Q: How can a nanobody grip a surface where oily side chains, which favor burial, lie among amides and charged groups that need polar partners? That is the problem posed by this site on the bacterial toxin CcdB.

Target sequence: MRCNAPRANGRPSLRRTAPSPTSSPHLLTDQFDVYANVGQNKNIPYVVVVQSKIFDAAPRRVVIPLVRKSTQSPTPSRVTPELTVAGHSVILQPLETTSVPLAVLNKPAGTLKDQGQLIIDALEELFTRSFG

Starting nanobody: QVQLVETGGGLVQAGGSLRLSCAASGNISSIYALGWYRQAPGKQRELVAAIYDGGSTNYADSVQGRFTISRDNAKNAVYLQMNSLTPEDTAVYFCNAIKLHDDWIGSDDEYWGQGTQVTVSS

Computed backbone of the complex, before any changes:
């Protein structure tokens, strides 16, 4: 009985290694990717891309700032939800939505894809609540 | 203020090379990013390569390994070395500079050159 039979001979040798930095897309973004704010305002450590991938050919990206949660922060709401980036609490600021050149999104800081519904709900609250 | 003037475009055979130059006037050392964009007929202007104030670089996937961006701070110049050119690289190439407002990622100062035509024949 070979219930612990070695699988070395049957294993594919195409085993991946850790991705190298040069294999990451440098000038592409996905929806809900997070980038460091490259300006100097420490209360805004990140921005999140909210633009759909179908607009990836565009030279600019629509982003929303993520402000640092602190005892002085505004209380989160449906339109300004609390989110987590790399273990840090931040608050989405949809009223500060802006367009930036793709080039300034050069310091990746993770993704909010797993919290994307909170971002979508905030945008729907902002644009569609009580419409029609 | 930053003024940008491109040179070095022209007609080249597929597989060939060109070097684009962009002369900047003003205080180029305060610029956050210098870049090359290109625009082919019927397409949006796309970012091709960027170089940042710390010297790091980024490239579009379509040009990675073939194009090299560089800067010479003493000459206030930025360059794009383009190797292994293909007809898909045919476009007007624009030099771009981005200055950041002190506290905010959203740049209020973006500067453009006039553009230089690159045509790659098959």
């Amino acid at each position: 009985m070979r219930c612990n039979a070695p699988r070395a001979n049957g294993r594919p040798s195409l085993r991946r290694t850790a991705p190298s930095p040069t294999s990451s897309p440098h000038l592409l973004t996905d929806q809900f990717d997070v980038y460091a704010n490259v300006g100097q305002n420490k209360n805004i450590p990140y921005v999140v891309v909210v633009q759909s991938k179908i607009f990836d050919a565009a030279p600019r990206r629509v982003v929303i700032p993520l402000v640092r949660k602190s005892t002085q922060s505004p209380t989160p709401s449906r339109v300004t939800p609390e989110l987590t980036v790399a273990g840090h609490s931040v608050i989405l600021q949809p009223l500060e939505t802006t367009s930036v050149p793709l080039a300034v999104l050069n310091k990746p800081a993770g993704t909010l894809k797993d919290q994307g519904q909170l971002i979508i709900d905030a945008l729907e609250e902002l644009f569609t609540r009580s419409f029609g | 203020q930053v003024q940008l003037v491109e040179t070095g475009g022209g007609l080249v055979q597929a597989g060939g090379s060109l070097r684009l130059s962009c002369a900047a006037s003003g205080n180029i050392s305060s610029i956050y990013a210098l870049g090359w964009y290109r625009q082919a007929p019927g397409k949006q202007r796309e970012l091709v390569a960027a170089i940042y104030d710390g010297g790091s670089t980024n490239y579009a996937d379509s040009v990675q390994g073939r194009f090299t961006i560089s800067r010479d701070n003493a000459k206030n110049a930025v360059y794009l070395q383009m190797n292994s050119l293909t007809p898909e690289d045919t476009a007007v190439y624009f030099c771009n500079a981005i200055k950041l407002h002190d506290d905010w990622i959203g740049s209020d100062d973006e500067y453009w050159g006039q553009g230089t035509q690159v045509t790659v024949s098959s």

A: All structures and binding outcomes here come from computation, not measurement. Numbering runs sequentially along each chain, without an antibody scheme. Initially, the binder's CDR3 loop lays Trp104 and Ile105 on a largely hydrophobic target patch that includes Ile44, Val47 and Pro65. Binder Tyr52 hydrogen-bonds to the backbone of target Ala103, and binder Glu110 forms a salt bridge with target Arg60.

Q: Taking that design as the parent, is binding enhanced by the binder mutations Ala50Pro+Tyr59Leu?

A: Yes, predicted binding is enhanced, and this variant becomes the parent. In CDR2, Ala50 only grazed target Ala103, whereas proline rests against target Leu27. Position 59 skims target His26 and Leu27 with either side chain. Binder Asp108 also gains a salt bridge to target Arg60. The added contacts may help, but neither mutation can be credited alone.

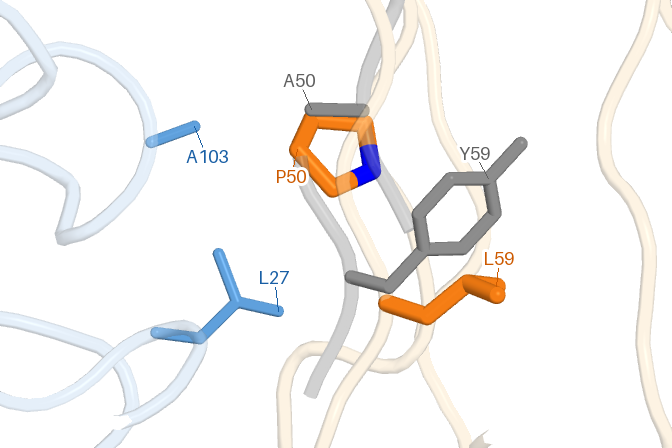
Tyr59Leu and Ala50Pro near target Leu27 and Ala103, with old side chains gray, new ones orange and target residues blue. Only one of the repeated predictions is pictured each time, with dashes for its possible hydrogen bonds; a bond that most other predictions lack is treated as absent in the text.

Q: Would Tyr52Asp+Asp102Glu bind less well than the parent?

A: Yes, less well in the prediction. Aspartate at 52 bonds with target Asn106 and Lys107 but gives up tyrosine's packing and its hydrogen bond to the backbone of target Ala103. Glu102 gains a backbone bond to target Gln40. The new polar contacts, which must compete with water, may not repay the loss of tyrosine.

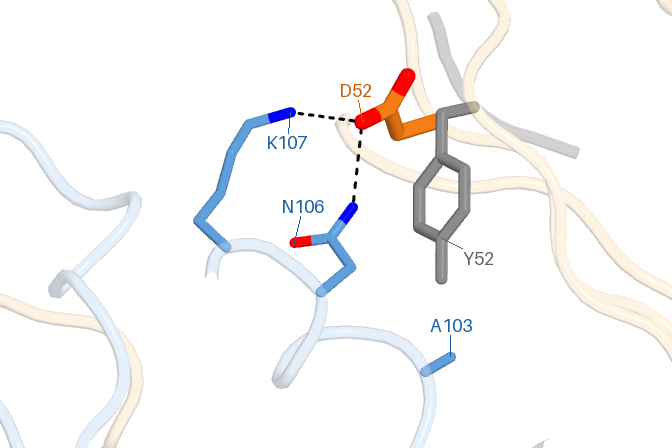
Tyr52Asp beside target Ala103, Asn106 and Lys107.

Q: Should Ile105Pro+Asp108Leu be avoided?

A: Not necessarily; it is computed to be about neutral, and the parent stays. Proline, which has no backbone NH, loses isoleucine's hydrogen bond to target Asn37 and covers less surface, touching target Ile44 and Val47. Leu108 drops the salt bridge to target Arg60 but still meets target Pro101. A benefit at one position could be masking a cost at the other.

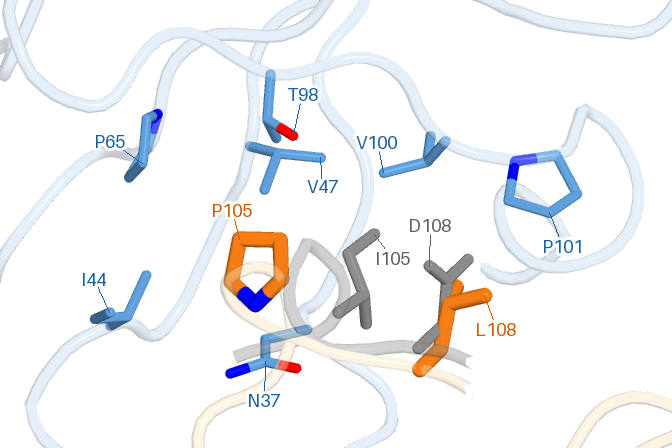
Ile105Pro and Asp108Leu with target Asn37, Ile44, Val47 and Pro101.

Q: What consequence does Tyr52Phe+Ile105Trp have for binding?

A: Predicted binding becomes weaker. Phe52 keeps the packing but lacks the hydroxyl to bond with target Ala103. Of isoleucine's target partners, Trp105 retains only Val47, losing Asn37, Val38, Val100 and Val104. The large ring may fit poorly, though the missing hydroxyl could matter too.

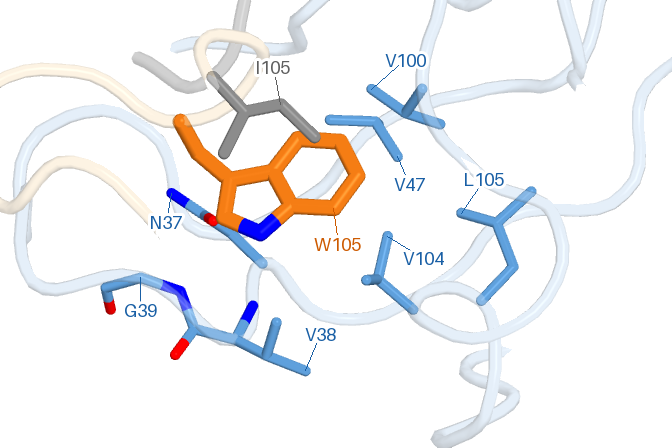
Ile105Trp among target Asn37, Val38, Val47, Val100 and Val104.

Q: Tighter or looser binding after Pro50Ala+Asp103Tyr+Asp108Val?

A: Tighter, by prediction, and this is the new parent. Asp103 held target Gln40 and Asn41 through backbone bonds. Tyr103 makes backbone bonds to target Asn37 and Asn41 and also lies against target Val38 and Gln40. Val108 gives up the salt bridge but stays on target Pro101, while restoring Ala50 forfeits the contact with target Leu27. Replacing two carboxylates with groups that are easier to bury plausibly outweighs these losses.

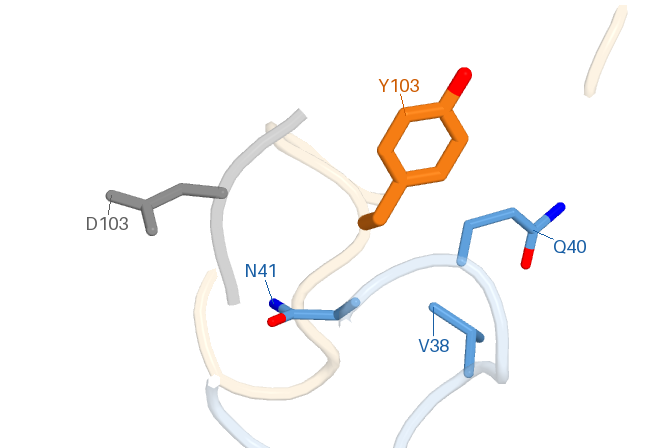
Asp103Tyr near target Val38, Gln40 and Asn41, with the old binder laid onto the new pose.

Q: Is binding enhanced by Leu59Tyr+Tyr103Ser+Ile105Phe?

A: No, it is predicted to be greatly diminished. Little Ser103 keeps no lasting hold on the target. Phe105 spreads toward target Ile44, Pro65 and Thr98 but loses the backbone bond to target Asn37, and Tyr59 remains peripheral. CDR3 seems to lose its footing on the target's amide-rich loop.

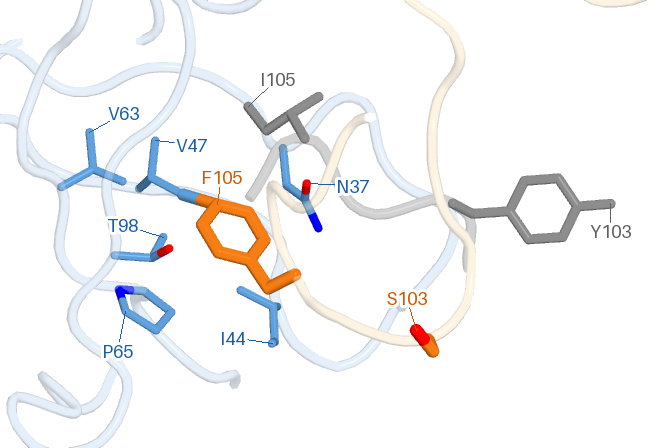
Ile105Phe and Tyr103Ser with target Asn37, Ile44, Val47 and Pro65, the old binder laid onto the new pose.

Q: Would His101Asp+Tyr103Asp bind less well than the parent?

A: Yes, it is expected to bind less well. Binder position 101 has no stable contact before or after. Asp103 hydrogen-bonds to target Gln40 and Asn41, but the ring's packing against target Val38 and Gln40 disappears, as does the bond to target Asn37. Polar bonds alone seem a poor substitute, although the extra charge at 101 may contribute.

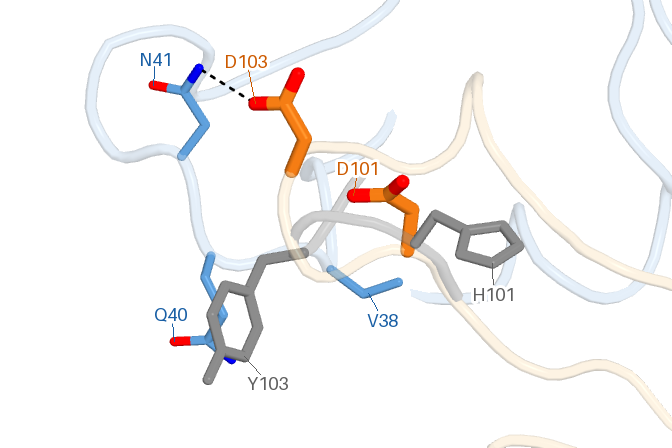
Tyr103Asp and His101Asp with target Val38, Gln40 and Asn41.

Q: Should Tyr103Asp+Ile105Phe be avoided?

A: Yes, modelled binding drops sharply. Asp103 keeps only a backbone link to target Asn41. Phe105 preserves isoleucine's contacts and adds target Val38, Val100 and Leu105, so touching more residues is no guarantee of a gain. The previous variant also had Asp103 and suffered less, which casts suspicion on phenylalanine.

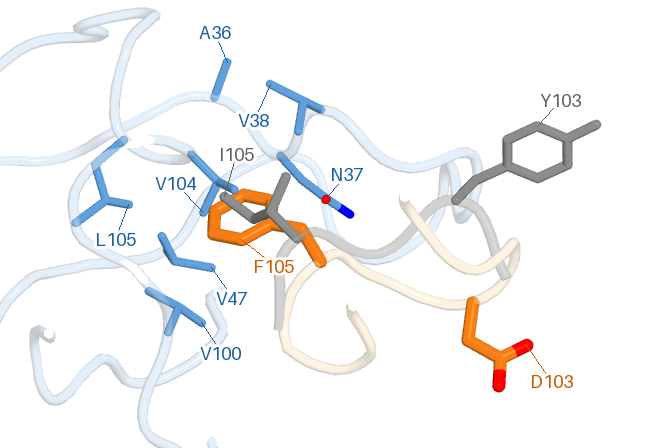
Ile105Phe and Tyr103Asp with target Asn37, Val38, Val47, Val100, Val104 and Leu105.

Q: What consequence does Ala33Val+Trp104Tyr have?

A: Binding becomes stronger in the model, making this variant the parent. In CDR1, valine reaches target Ala103, where alanine made no lasting contact. Tyr104 lets go of target Asn37 but keeps tryptophan's hydrophobic partners, target Ile44, Val47 and Pro65. Binder Asp102 and Tyr103 both gain contact with target Asn41. Valine may fill a gap, and the smaller ring may let CDR3 settle, but their shares cannot be separated.

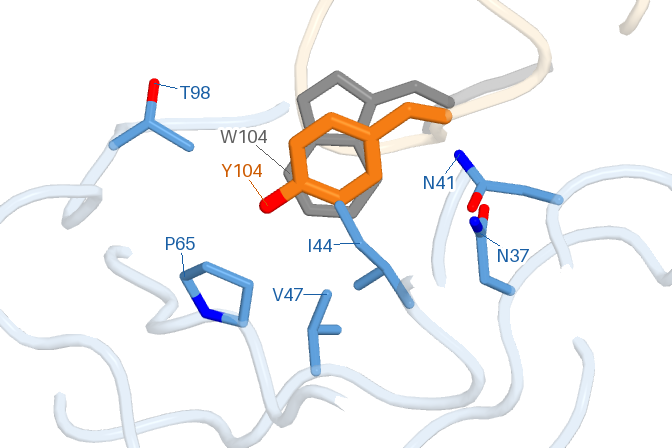
Trp104Tyr beside target Asn37, Asn41, Ile44, Val47 and Pro65.

Q: Tighter or looser after Tyr104Phe+Ile105Phe+Glu110Asp?

A: Much looser, the prediction says. Phe104 leaves target Val47 and meets target Glu96, while Phe105 loses the backbone bond to target Asn37. The shorter Asp110 still pairs with target Arg60 but no longer reaches target Pro101. Binder Asp102 and Tyr103 lose contacts too, suggesting a disturbance along the loop.

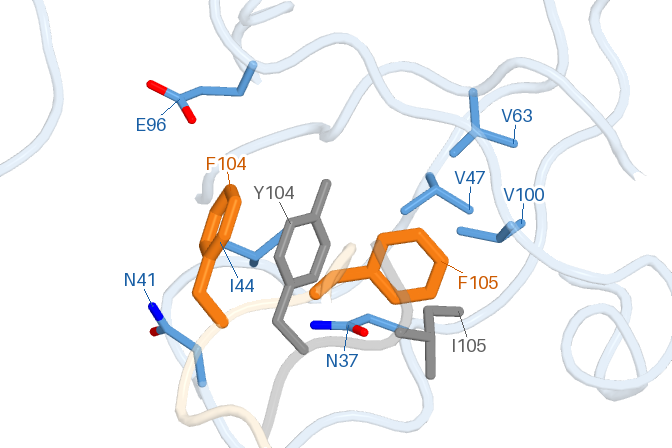
Ile105Phe and Tyr104Phe with target Asn37, Ile44, Val47, Val63, Glu96 and Val100.

Q: Is binding enhanced by Tyr103Asp+Tyr104Phe?

A: No, computed binding is greatly diminished. Asp103 again retains only a backbone link to target Asn41, and Phe104 trades target Val47 for Thr98. Tyr104 shows no hydrogen bond to the target, so the contacts do not reveal what its hydroxyl might contribute.

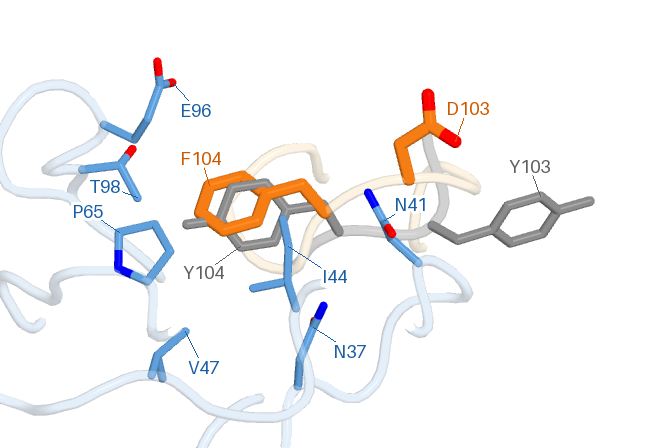
Tyr104Phe and Tyr103Asp with target Asn41, Ile44, Val47, Pro65 and Thr98.

Q: Would Leu59Tyr+Ser107Thr bind less well than the parent?

A: Yes, far less well in the prediction. Tyr59 merely brushes target His26 and Leu27, and neither residue at binder position 107 engages the target steadily. Binder Asp102 loses its bond to target Asn41, and binder Tyr103 leaves target Val38. The effect may be indirect, since the mutated residues' own contacts do not explain it.

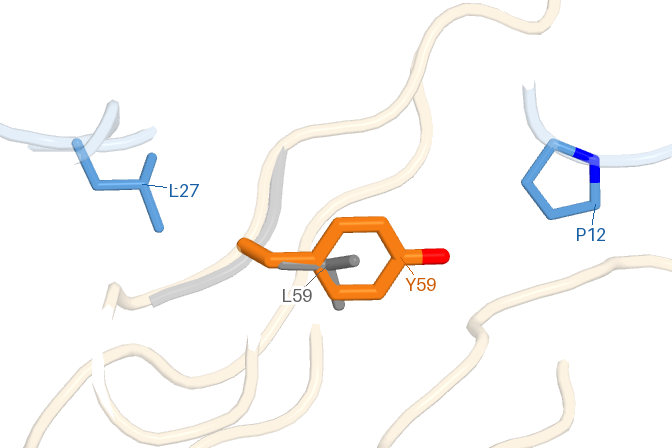
Leu59Tyr with target Pro12 and Leu27, the old binder laid onto the new pose.

Q: Should Tyr104Phe+Ile105Phe be avoided?

A: Yes, predicted binding falls steeply, and the pose shifts. Phe105 takes over target Ile44 and Pro65 but loses the backbone bond to target Asn37, leaving Phe104 just grazing target Glu96. The adjacent rings may compete for one patch. The pair therefore does harm even without Glu110Asp.

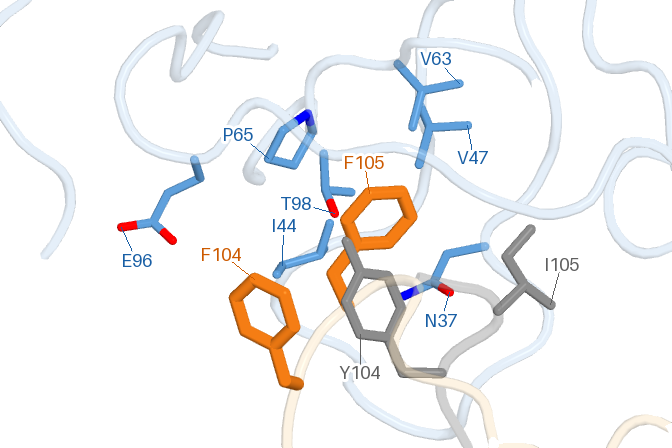
Ile105Phe and Tyr104Phe with target Asn37, Ile44, Val47, Pro65 and Glu96, the old binder laid onto the new pose.

Q: What consequence does Tyr52Val+Asn58Thr have?

A: Binding is predicted to become much weaker. Val52 still touches target Asn106 but cannot make tyrosine's bond to target Ala103, and Thr58 loses a faint contact with target Asn106. Binder Tyr103 also loosens its hold, so changes in CDR2 may affect how CDR3 sits.

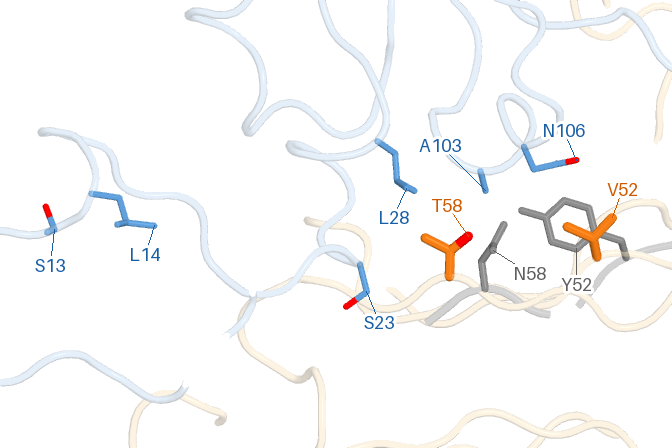
Asn58Thr and Tyr52Val with target Leu28, Ala103 and Asn106.

Q: Tighter or looser after Tyr52Lys+Tyr103His?

A: Looser, as modelled. Lys52 stays against target Asn106 without bonding to target Ala103. His103 preserves the backbone bonds and the contact with target Gln40, but its smaller ring no longer covers target Val38 or Asn41. Either loss could account for the decline.

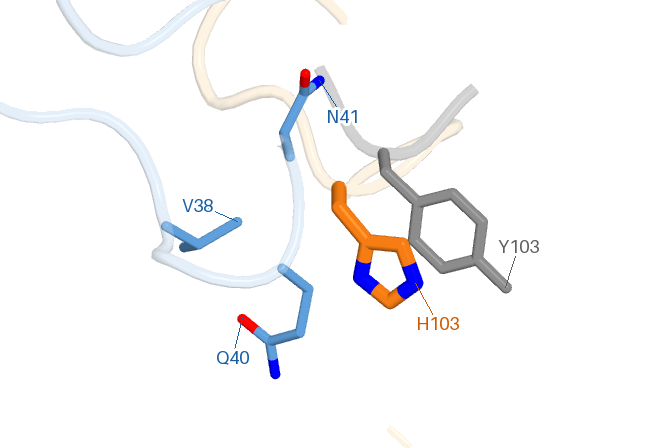
Tyr103His beside target Val38, Gln40 and Asn41.

Q: Is binding enhanced by Tyr104Asp+Ile105Leu?

A: No, it is expected to be greatly diminished. Asp104 abandons target Ile44, Val47 and Pro65, an unfavorable setting for a charge. Leu105 only brushes target Asn37, losing isoleucine's packing and backbone bond. Leucine branches differently, but it may simply be dragged away with its neighbor.

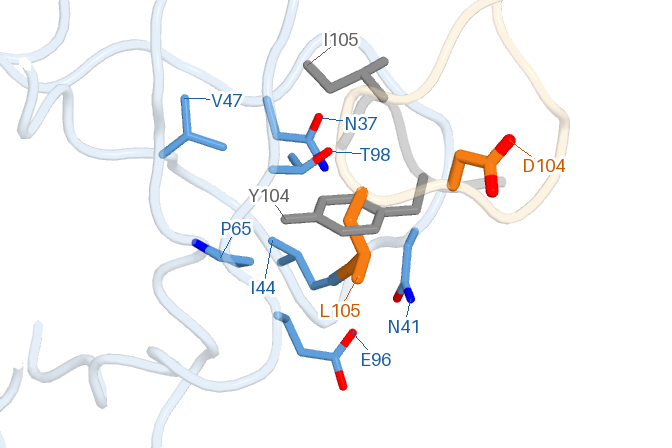
Ile105Leu and Tyr104Asp with target Asn37, Asn41, Ile44, Val47 and Pro65.

Q: Which design is best overall?

A: The parent reached with Ala33Val+Trp104Tyr, which also carries Tyr59Leu, Asp103Tyr and Asp108Val. It is predicted to bind far better than the starting nanobody, with a confidently modelled interface.

Final sequence: QVQLVETGGGLVQAGGSLRLSCAASGNISSIYVLGWYRQAPGKQRELVAAIYDGGSTNLADSVQGRFTISRDNAKNAVYLQMNSLTPEDTAVYFCNAIKLHDYYIGSVDEYWGQGTQVTVSS

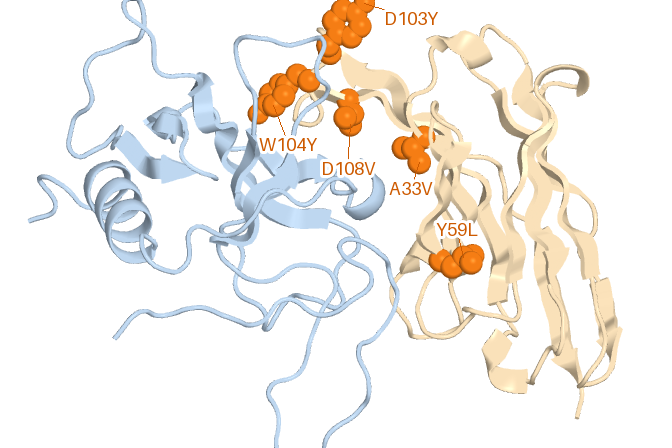
The whole final complex, with the target pale blue, the binder pale orange and side chains that differ from the start as orange spheres.

Q: What does this target want from a binder?

A: The predictions favor a closely fitted CDR3. That means tyrosine at 103 against target Val38, Gln40 and Asn41, tyrosine at 104 over target Ile44, Val47 and Pro65, and a compact hydrophobic residue such as isoleucine at 105, with the loop's backbone bonding to target Asn37 and Asn41. Around this core, they favor binder Tyr52 bonded to the backbone of target Ala103, binder Val33 against that same alanine, and binder Val108 on target Pro101. Binder Glu110 supplies the salt bridge to target Arg60. Binder Tyr32, Leu47, Ile98 and Leu100 add packing, though their importance is untested.

The predictions disfavor aromatic rings at binder position 105, replacing the tyrosines at 52, 103 or 104, and restoring tyrosine at 59. Because the mutations always come in combination, these preferences are inferences, firmest where they recur with different partners.